Side-chain chemistry at the surface of an SH3b domain-containing protein

The site on this SH3b domain-containing protein from Alphaproteobacteria posed a mixed chemical problem. Its loops set acidic side chains beside aromatic rings and a methionine, so a binder had to cover nonpolar surface while accommodating charges that are costly to remove from water. All structures and changes in binding described here were computed from modelled interfaces, and none was measured.

The target sequence was: MAKSPVFSVFTVCALIVAWSCDTAWAFESYKVAGVAKGDSLTVREEPFDGGKPSEWKEVGRIPADATDVLGTGRSKRVEDQRWLEVSFGTTGGWVNAKFLEGADGFPDLKGETFRCSGTEPFWGVTLGPNGGEYSTPESRTKLTTDRVQPAVGRPFPLLYRLTDANGRKVRATVSHQNWCSDGMSDYDYTFQVLLSDDDNLHEGCCVIER

The starting design, a helical minibinder, was: NEEDIDKIAKELYKLISDREMRSFLDRYVEYLKRHLDAENYPRIVKKYEDMSPEEKYKRFKKMFEFYRRQRRRRRR

Predicted complex (target, then binder):
């Protein structure tokens, strides 16, 4: 955008500037931007910019080239900066939005392993491209992953078609859900699982196990 | 009913010395009271009804250890 038409880009555009500045936090997924090679994006326990960086609790780091940073749907404005709550792998927390760009579509997560669980009844499942496991406090059952397929026309949610050790067909859908909770902790997960067979439906929350 | 859950919880509380396991019991009882219904209440009471105190403890410990293995550290 040239400077002479830019009278329409900067100043002309009290309207344009206002229109564009809050859309960055509306995405489901992001990629890291503006972080130098050899550095990483710091993830904080809380959105904070009113003090020294040494006073902020770091809970993790995201690689400078990450393209699968997931938003939880929460954001906060602190002074002139917007902070986004994100999930990346097993790390969750707050990052400065200036280091994120909205991504085109949801990332391809078919290669990942999801570790999912629910409460009452207590159960767990691991879901991966090369198999998984369903478990309870009393038992464990291996699952064969017959197929992982995304929703038609988009990279996510995912449908897992599974077979248990007894030959029963099991299905799992993993979707992006802000504030997925197990009802017994303060953790907010970003993935929901629905696990079903002919007789039962189980609901739970997931993290990516790498 | 809610009173039956409290009775079982009190019995378990006396048998549990581990602080994390006691905290888990507290959270589990609170969860059940928020989600108690006719289907869940009899099923939960029935799990424990015919057990000795040691059997109740062993079963509950399995559930606690399972939950702990599934849980991540708080991320907020």
């Amino acid at each position: 955008m040239a400077k002479s038409p830019v009278f329409s880009v900067f100043t002309v555009c009290a309207l344009i500037v206002a229109w564009s500045c809050d859309t960055a936090w509306a995405f489901e997924s992001y990629k890291v931007a503006g972080v130098a090679k050899g550095d990483s994006l710091t993830v904080r326990e809380e959105p904070f910019d009113g003090g020294k960086p040494s006073e902020w609790k770091e809970v993790g780091r995201i690689p400078a080239d990450a393209t699968d940073v997931l938003g939880t749907g929460r954001s906060k404005r602190v002074e002139d900066q917007r902070w986004l709550e994100v999930s990346f792998g097993t790390t969750g927390g707050w990052v400065n939005a200036k280091f994120l760009e909205g991504a085109d579509g949801f990332p391809d997560l078919k290669g990942e392993t999801f570790r999912c669980s629910g409460t009452e009844p207590f159960w767990g499942v691991t879901l991966g491209p090369n198999g998984g496991e369903y478990s309870t406090p009393e038992s464990r059952t291996k699952l064969t992953t017959d197929r992982v397929q995304p929703a038609v026309g988009r990279p996510f949610p995912l449908l897992y078609r599974l077979t248990d050790a007894n030959g029963r067909k099991v299905r799992a859908t993993v979707s992006h859900q802000n504030w997925c909770s197990d009802g017994m902790s303060d953790y907010d997960y970003t993935f929901q699982v629905l696990l079903s067979d002919d007789d039962n439906l189980h609901e739970g929350c997931c993290v990516i196990e790498r | 009913n809610e009173e039956d859950i409290d009775k079982i919880a009190k019995e378990l509380y006396k048998l549990i010395s581990d602080r994390e396991m006691r905290s888990f019991l507290d959270r589990y009882v609170e969860y059940l009271k928020r989600h108690l219904d006719a289907e869940n209440y009899p099923r939960i009471v029935k799990k424990y009804e015919d057990m000795s105190p040691e059997e109740k403890y062993k079963r509950f410990k399995k559930m606690f250890e399972f939950y702990r293995r599934q849980r991540r550290r708080r991320r907020r």

Below, residues numbered up to 76 belong to the binder and all higher ones to the target. Each mutant was built on and compared with the reference, the best design up to that point.

The first mutant combined isoleucine 44 to leucine, phenylalanine 66 to leucine, arginine 71 to tyrosine and arginine 74 to glutamine. Ile44 had touched the target's Glu120, Phe66 had rested against Phe122, Trp123, Ser135, Thr136 and Pro137, and Arg71 against Tyr187; Arg74 had no stable partner. Predicted affinity decreased sharply. No reliable pose emerged, and no single edit could be blamed.

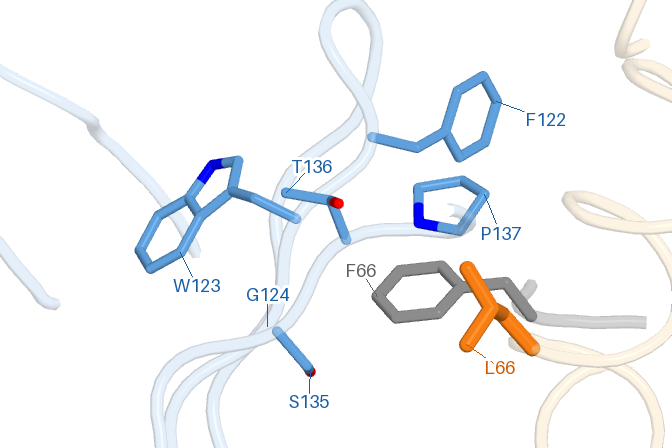
Phenylalanine 66 to leucine, overlaid on the earlier pose near Phe122, Trp123 and Pro137, with the old side chain gray, the new one orange and target residues blue. Here and below, any dashes link polar atoms that lie close in one sampled model; a bond that most other predictions lack is treated as absent in the text.

The edit arginine 43 to methionine replaced a salt-bridge partner of Glu120 and was predicted to be harmful. Met43 made no lasting contact, and Lys47 also lost its bridge to Glu120, probably leaving that carboxylate poorly compensated.

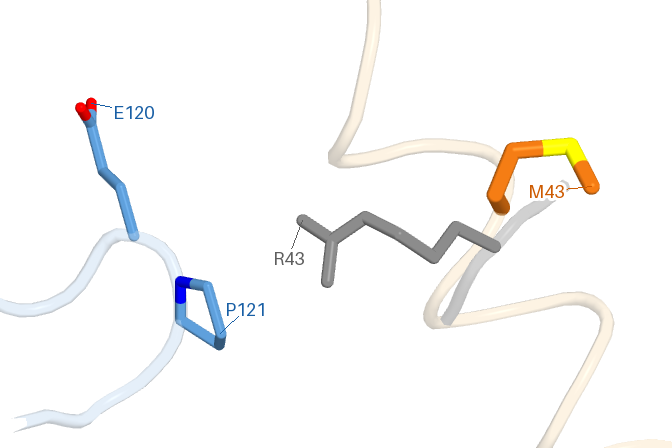
Arginine 43 to methionine, with the target's Glu120 and Pro121.

Tyrosine 28 to leucine came with isoleucine 44 to valine, arginine 59 to methionine and arginine 76 to asparagine. Tyr28 had hydrogen-bonded to Glu120 and contacted Phe122 and Met184, Ile44 had touched Glu120, Arg59 had paired with Glu138, and Arg76 was unengaged. This mutant ranked far lower and could not be placed confidently. Losing two polar interactions together may have contributed.

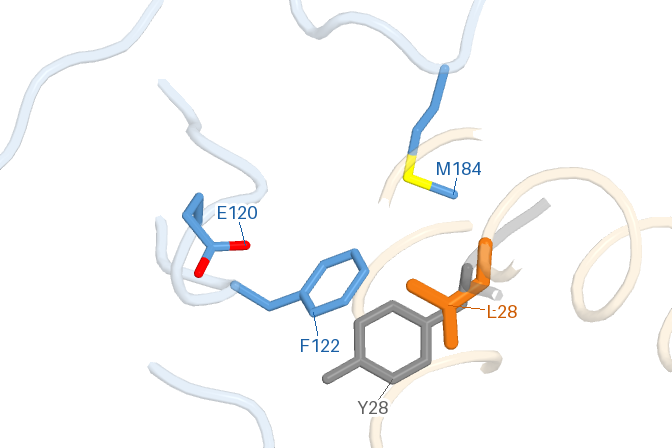
Tyrosine 28 to leucine, with the target's Glu120, Phe122 and Met184.

Another mutant joined tyrosine 31 to phenylalanine, lysine 62 to arginine, arginine 72 to alanine and arginine 76 to glutamine. Tyr31 had hydrogen-bonded to the Thr119 backbone and lain against Glu120, Gly183 and Met184. Lys62 had only grazed Pro137, as Arg72 had Arg115, and Arg76 was free. The set was predicted to be strongly deleterious. Without a dependable pose, the cause remained unresolved.

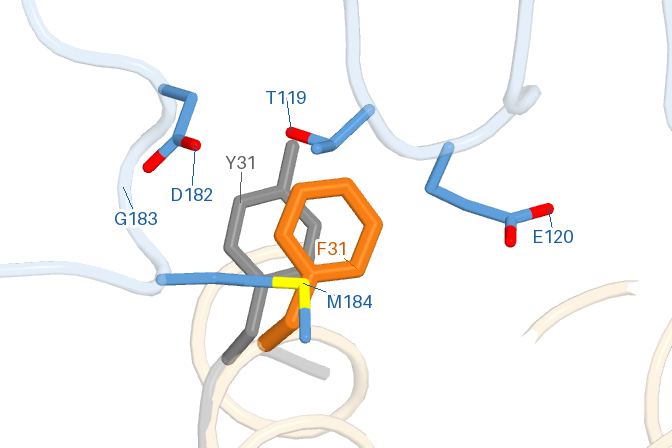
Tyrosine 31 to phenylalanine, overlaid on the earlier pose near Thr119, Glu120 and Met184.

Arginine 59 to proline altered the helical residue that paired with Glu138. The mutant was expected to be a much weaker binder. Pro59 lost the target, and Tyr28 and Ile44 left Glu120, although Arg27 and Tyr31 gained polar contacts. Proline lacks a backbone NH and may have distorted the helix, shifting the wider interface.

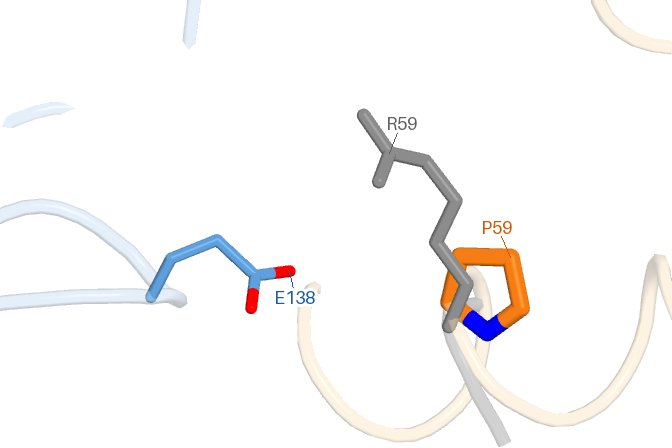
Arginine 59 to proline, with the target's Glu138.

With leucine 32 to tyrosine, at a position that only brushed Glu120, predicted affinity decreased. Tyr32 nevertheless lay against Glu120 and hydrogen-bonded to it, so the contacts did not explain the loss.

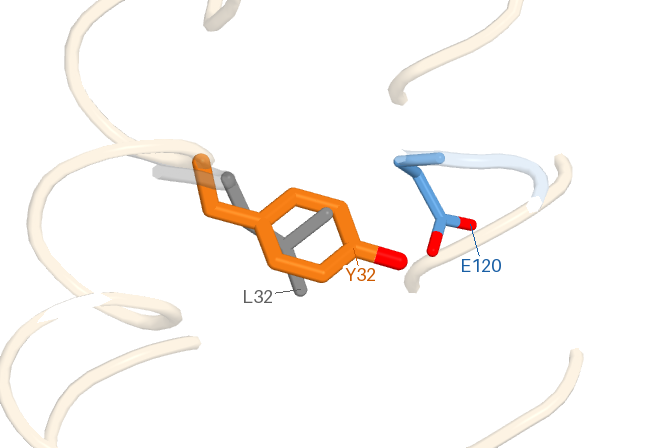
Leucine 32 to tyrosine, with the target's Glu120.

Tyrosine 31 to leucine replaced the ring that met Glu120, Gly183 and Met184 and bonded to the Thr119 backbone. It was predicted to be beneficial and entered the reference. Leu31 touched Thr119, Gly183 and Met184, Tyr67 reached Met184, and Arg27 traded a backbone hydrogen bond with Met184 for a salt bridge to Asp186. The smaller side chain perhaps let the helix settle better against this loop.

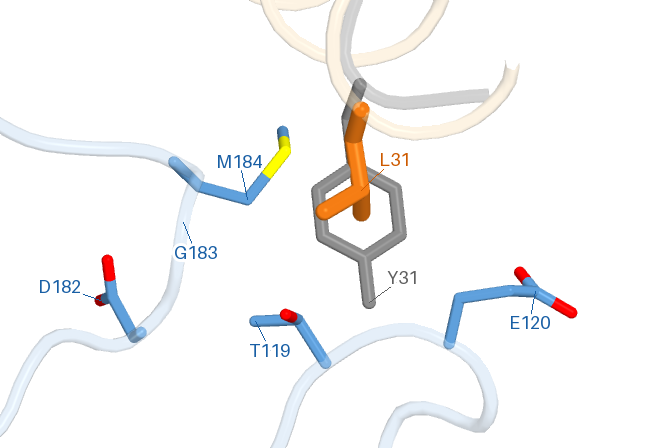
Tyrosine 31 to leucine, with the target's Thr119, Gly183 and Met184.

Arginine 27 to leucine changed a residue that now lay along Met184 and Ser185 and paired with Asp186. This mutant ranked much lower. Leu27 retained only Met184, suggesting that arginine's reach and charge mattered beside this acidic loop.

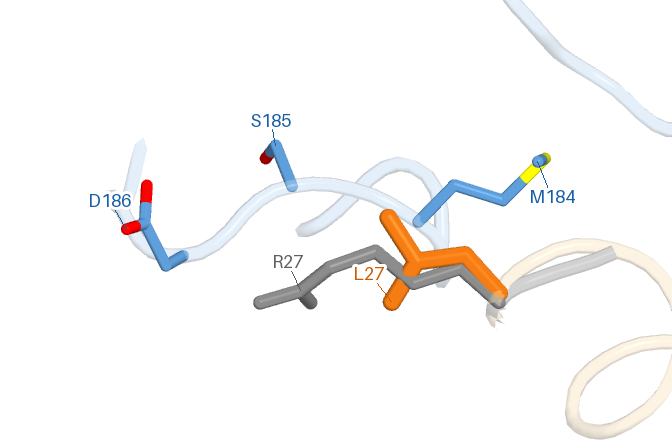
Arginine 27 to leucine, with the target's Met184, Ser185 and Asp186.

Leucine 31 to tryptophan enlarged the side chain facing Thr119, Gly183 and Met184, and was predicted to be very harmful. No credible pose was found. With leucine above tyrosine and tryptophan far below leucine, space here appeared limited.

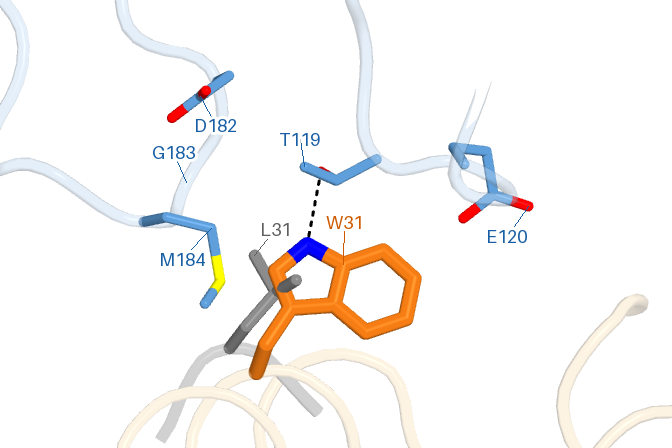
Leucine 31 to tryptophan, with the target's Thr119, Gly183 and Met184.

Isoleucine 44 to glutamine made a residue resting on Glu120 polar, and predicted affinity decreased. Gln44 still touched Glu120 but formed no hydrogen bond, while Tyr28 lost Met184. Isoleucine may have been better at supporting the neighboring packing.

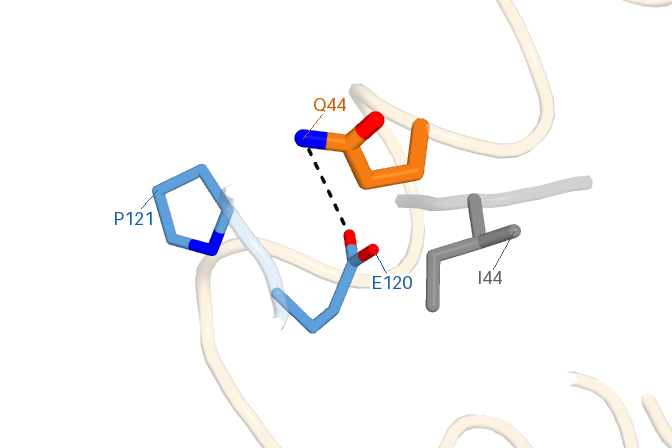
Isoleucine 44 to glutamine, with the target's Glu120 and Pro121.

Phenylalanine 66 to alanine removed the ring lying between Phe122, Trp123 and the Ser135–Pro137 stretch. A far weaker binder was expected, and its placement was uncertain. A methyl group presumably left most of this patch uncovered.

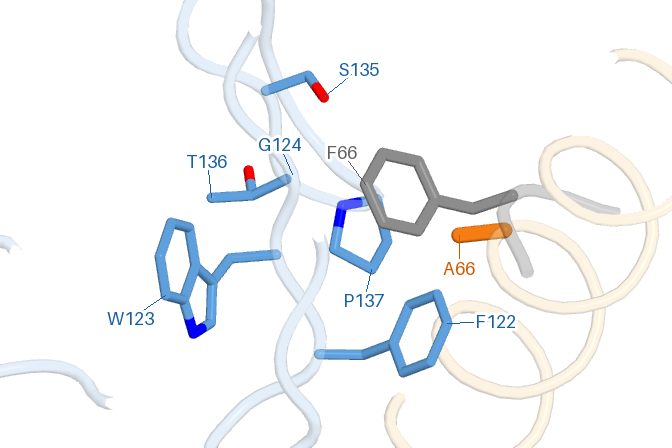
Phenylalanine 66 to alanine, with the target's Phe122, Trp123 and Pro137.

Asparagine 40 to histidine concerned a position without a regular target partner. The edit was predicted to be helpful and was carried forward. His40 lay against Glu120 and hydrogen-bonded to it, probably because the imidazole reached a carboxylate that the shorter amide could not.

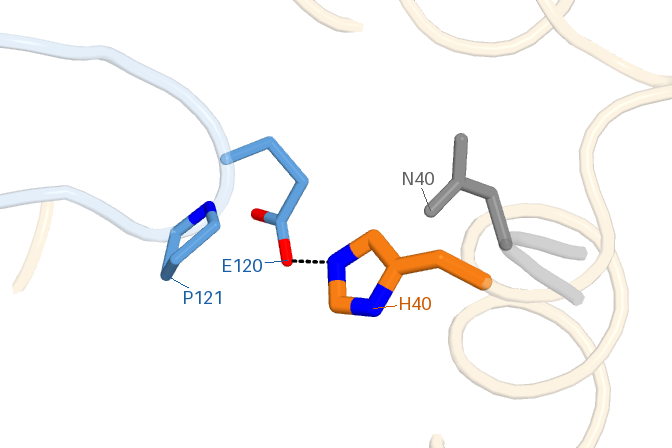
Asparagine 40 to histidine, with the target's Glu120 and Pro121.

Arginine 19 to proline, lysine 62 to leucine, arginine 73 to glycine and arginine 74 to isoleucine were then made together. Arg19 and Arg73 had no persistent contacts, Lys62 touched Pro137 and Glu138, and Arg74 sat near the like-charged Arg115. The mutant ranked higher and became the reference. Pro19 stayed unengaged and Leu62 merely grazed Pro137, but the Gly73 backbone bonded to Thr90, and Ile74 nestled against Thr90, Tyr187, Tyr189 and Val207. Arg72 gained a backbone hydrogen bond to Arg115 and a salt bridge to Glu209. Less repulsion and new nonpolar packing plausibly anchored the tail, although no edit was tested alone.

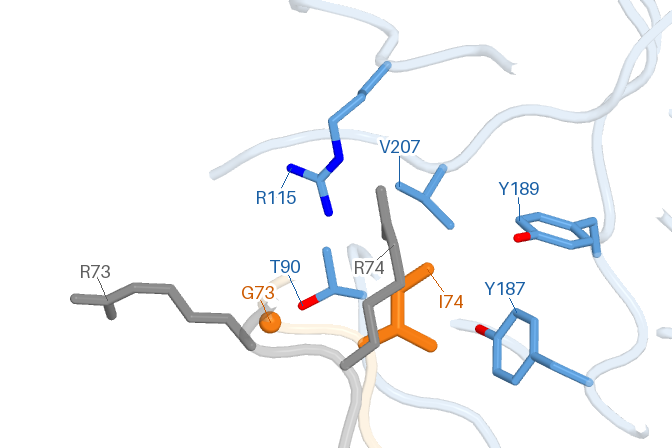
Arginine 74 to isoleucine and arginine 73 to glycine, with the old binder overlaid on the new pose near Thr90, Arg115, Tyr187, Tyr189 and Val207.

Phenylalanine 66 to valine put a branched side chain on the patch spanning Phe122, Trp123 and Ser135–Pro137. Predicted affinity decreased steeply. Val66 reached only Pro137, and Tyr67 lost Asp182. As with alanine, the replacement seemed too small to cover the surface.

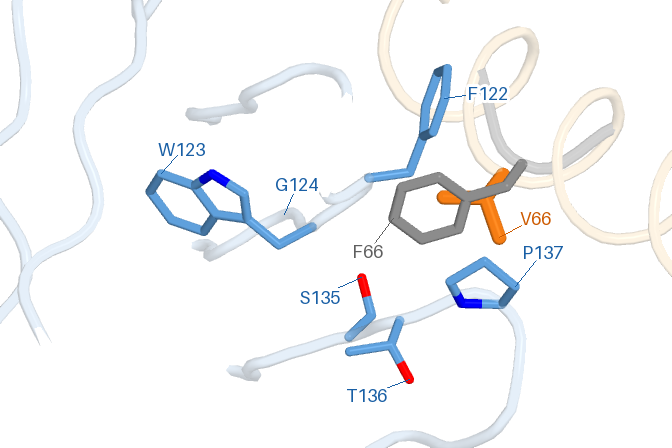
Phenylalanine 66 to valine, with the target's Phe122, Trp123 and Pro137.

Arginine 71 to histidine shortened a side chain that lay on Tyr187 and hydrogen-bonded to Tyr189. It was predicted to be deleterious. His71 bonded to Asp182 and Tyr189 but left Tyr187, so the extra hydrogen bond apparently did not repay the lost contact with the ring.

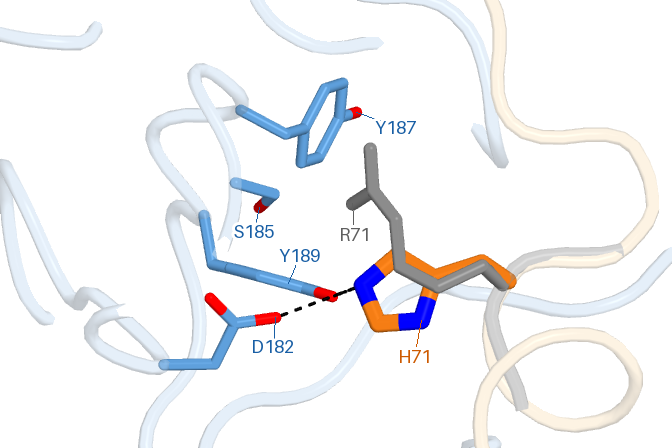
Arginine 71 to histidine, with the target's Asp182, Tyr187 and Tyr189.

Histidine 40 to asparagine accompanied isoleucine 44 to valine, methionine 63 to alanine and glycine 73 to arginine. His40 and Ile44 had contacted Glu120, Met63 had touched Phe122, and Gly73 had bonded to Thr90. The mutant ranked lower. Val44 and Ala63 kept their partners, but Asn40 disengaged and Arg73 approached the positive Arg115 and Arg140. Arg27 lost Asp186, while Arg43 paired with Glu120. Lost bonds and repulsion were likely contributors, but could not be separated.

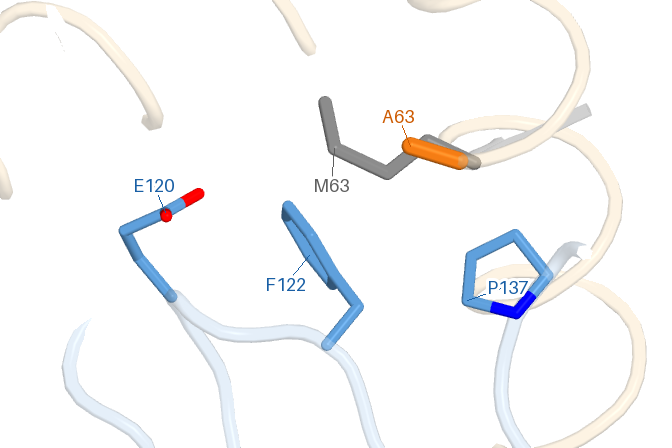
Methionine 63 to alanine, with the target's Glu120, Phe122 and Pro137.

The best design overall carried Pro19, Leu31, His40, Leu62, Gly73 and Ile74. It had a confidently modelled interface and was expected to be a much stronger binder than the starting design.

Its sequence was: NEEDIDKIAKELYKLISDPEMRSFLDRYVELLKRHLDAEHYPRIVKKYEDMSPEEKYKRFKLMFEFYRRQRRGIRR

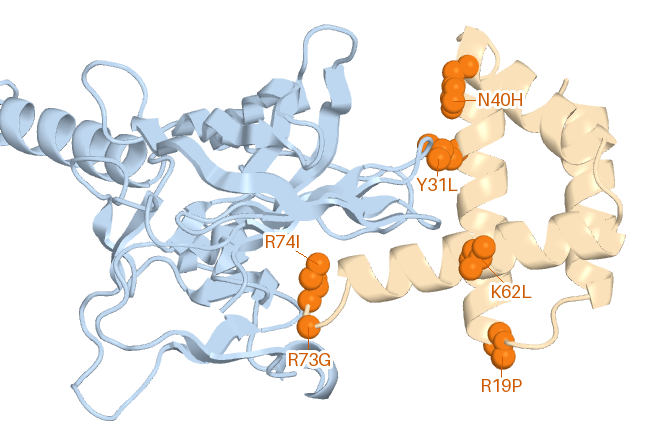
The final complex, with the target pale blue, the binder pale orange and side chains differing from the start as orange spheres.

The predictions favored a broad aromatic ring at binder position 66 against the target's Phe122, Trp123 and Pro137, with Phe24, Tyr28, Met63 and Tyr67 completing the cover of Phe122. They favored a compact leucine at 31 beside Met184, arginine at 27 for Asp186, and arginine at 71 along Tyr187. Glu120 was best served by hydrogen bonds from His40, Tyr28 and Tyr41 beside a nonpolar Ile44. In the tail, Gly73 and Ile74 were favored as part of a group, with less positive charge near Arg115. The changes to avoid were small side chains at 66, tryptophan at 31, proline at 59, loss of charge at 27 or 43, and polar replacements at 32 or 44, even where a new hydrogen bond appeared.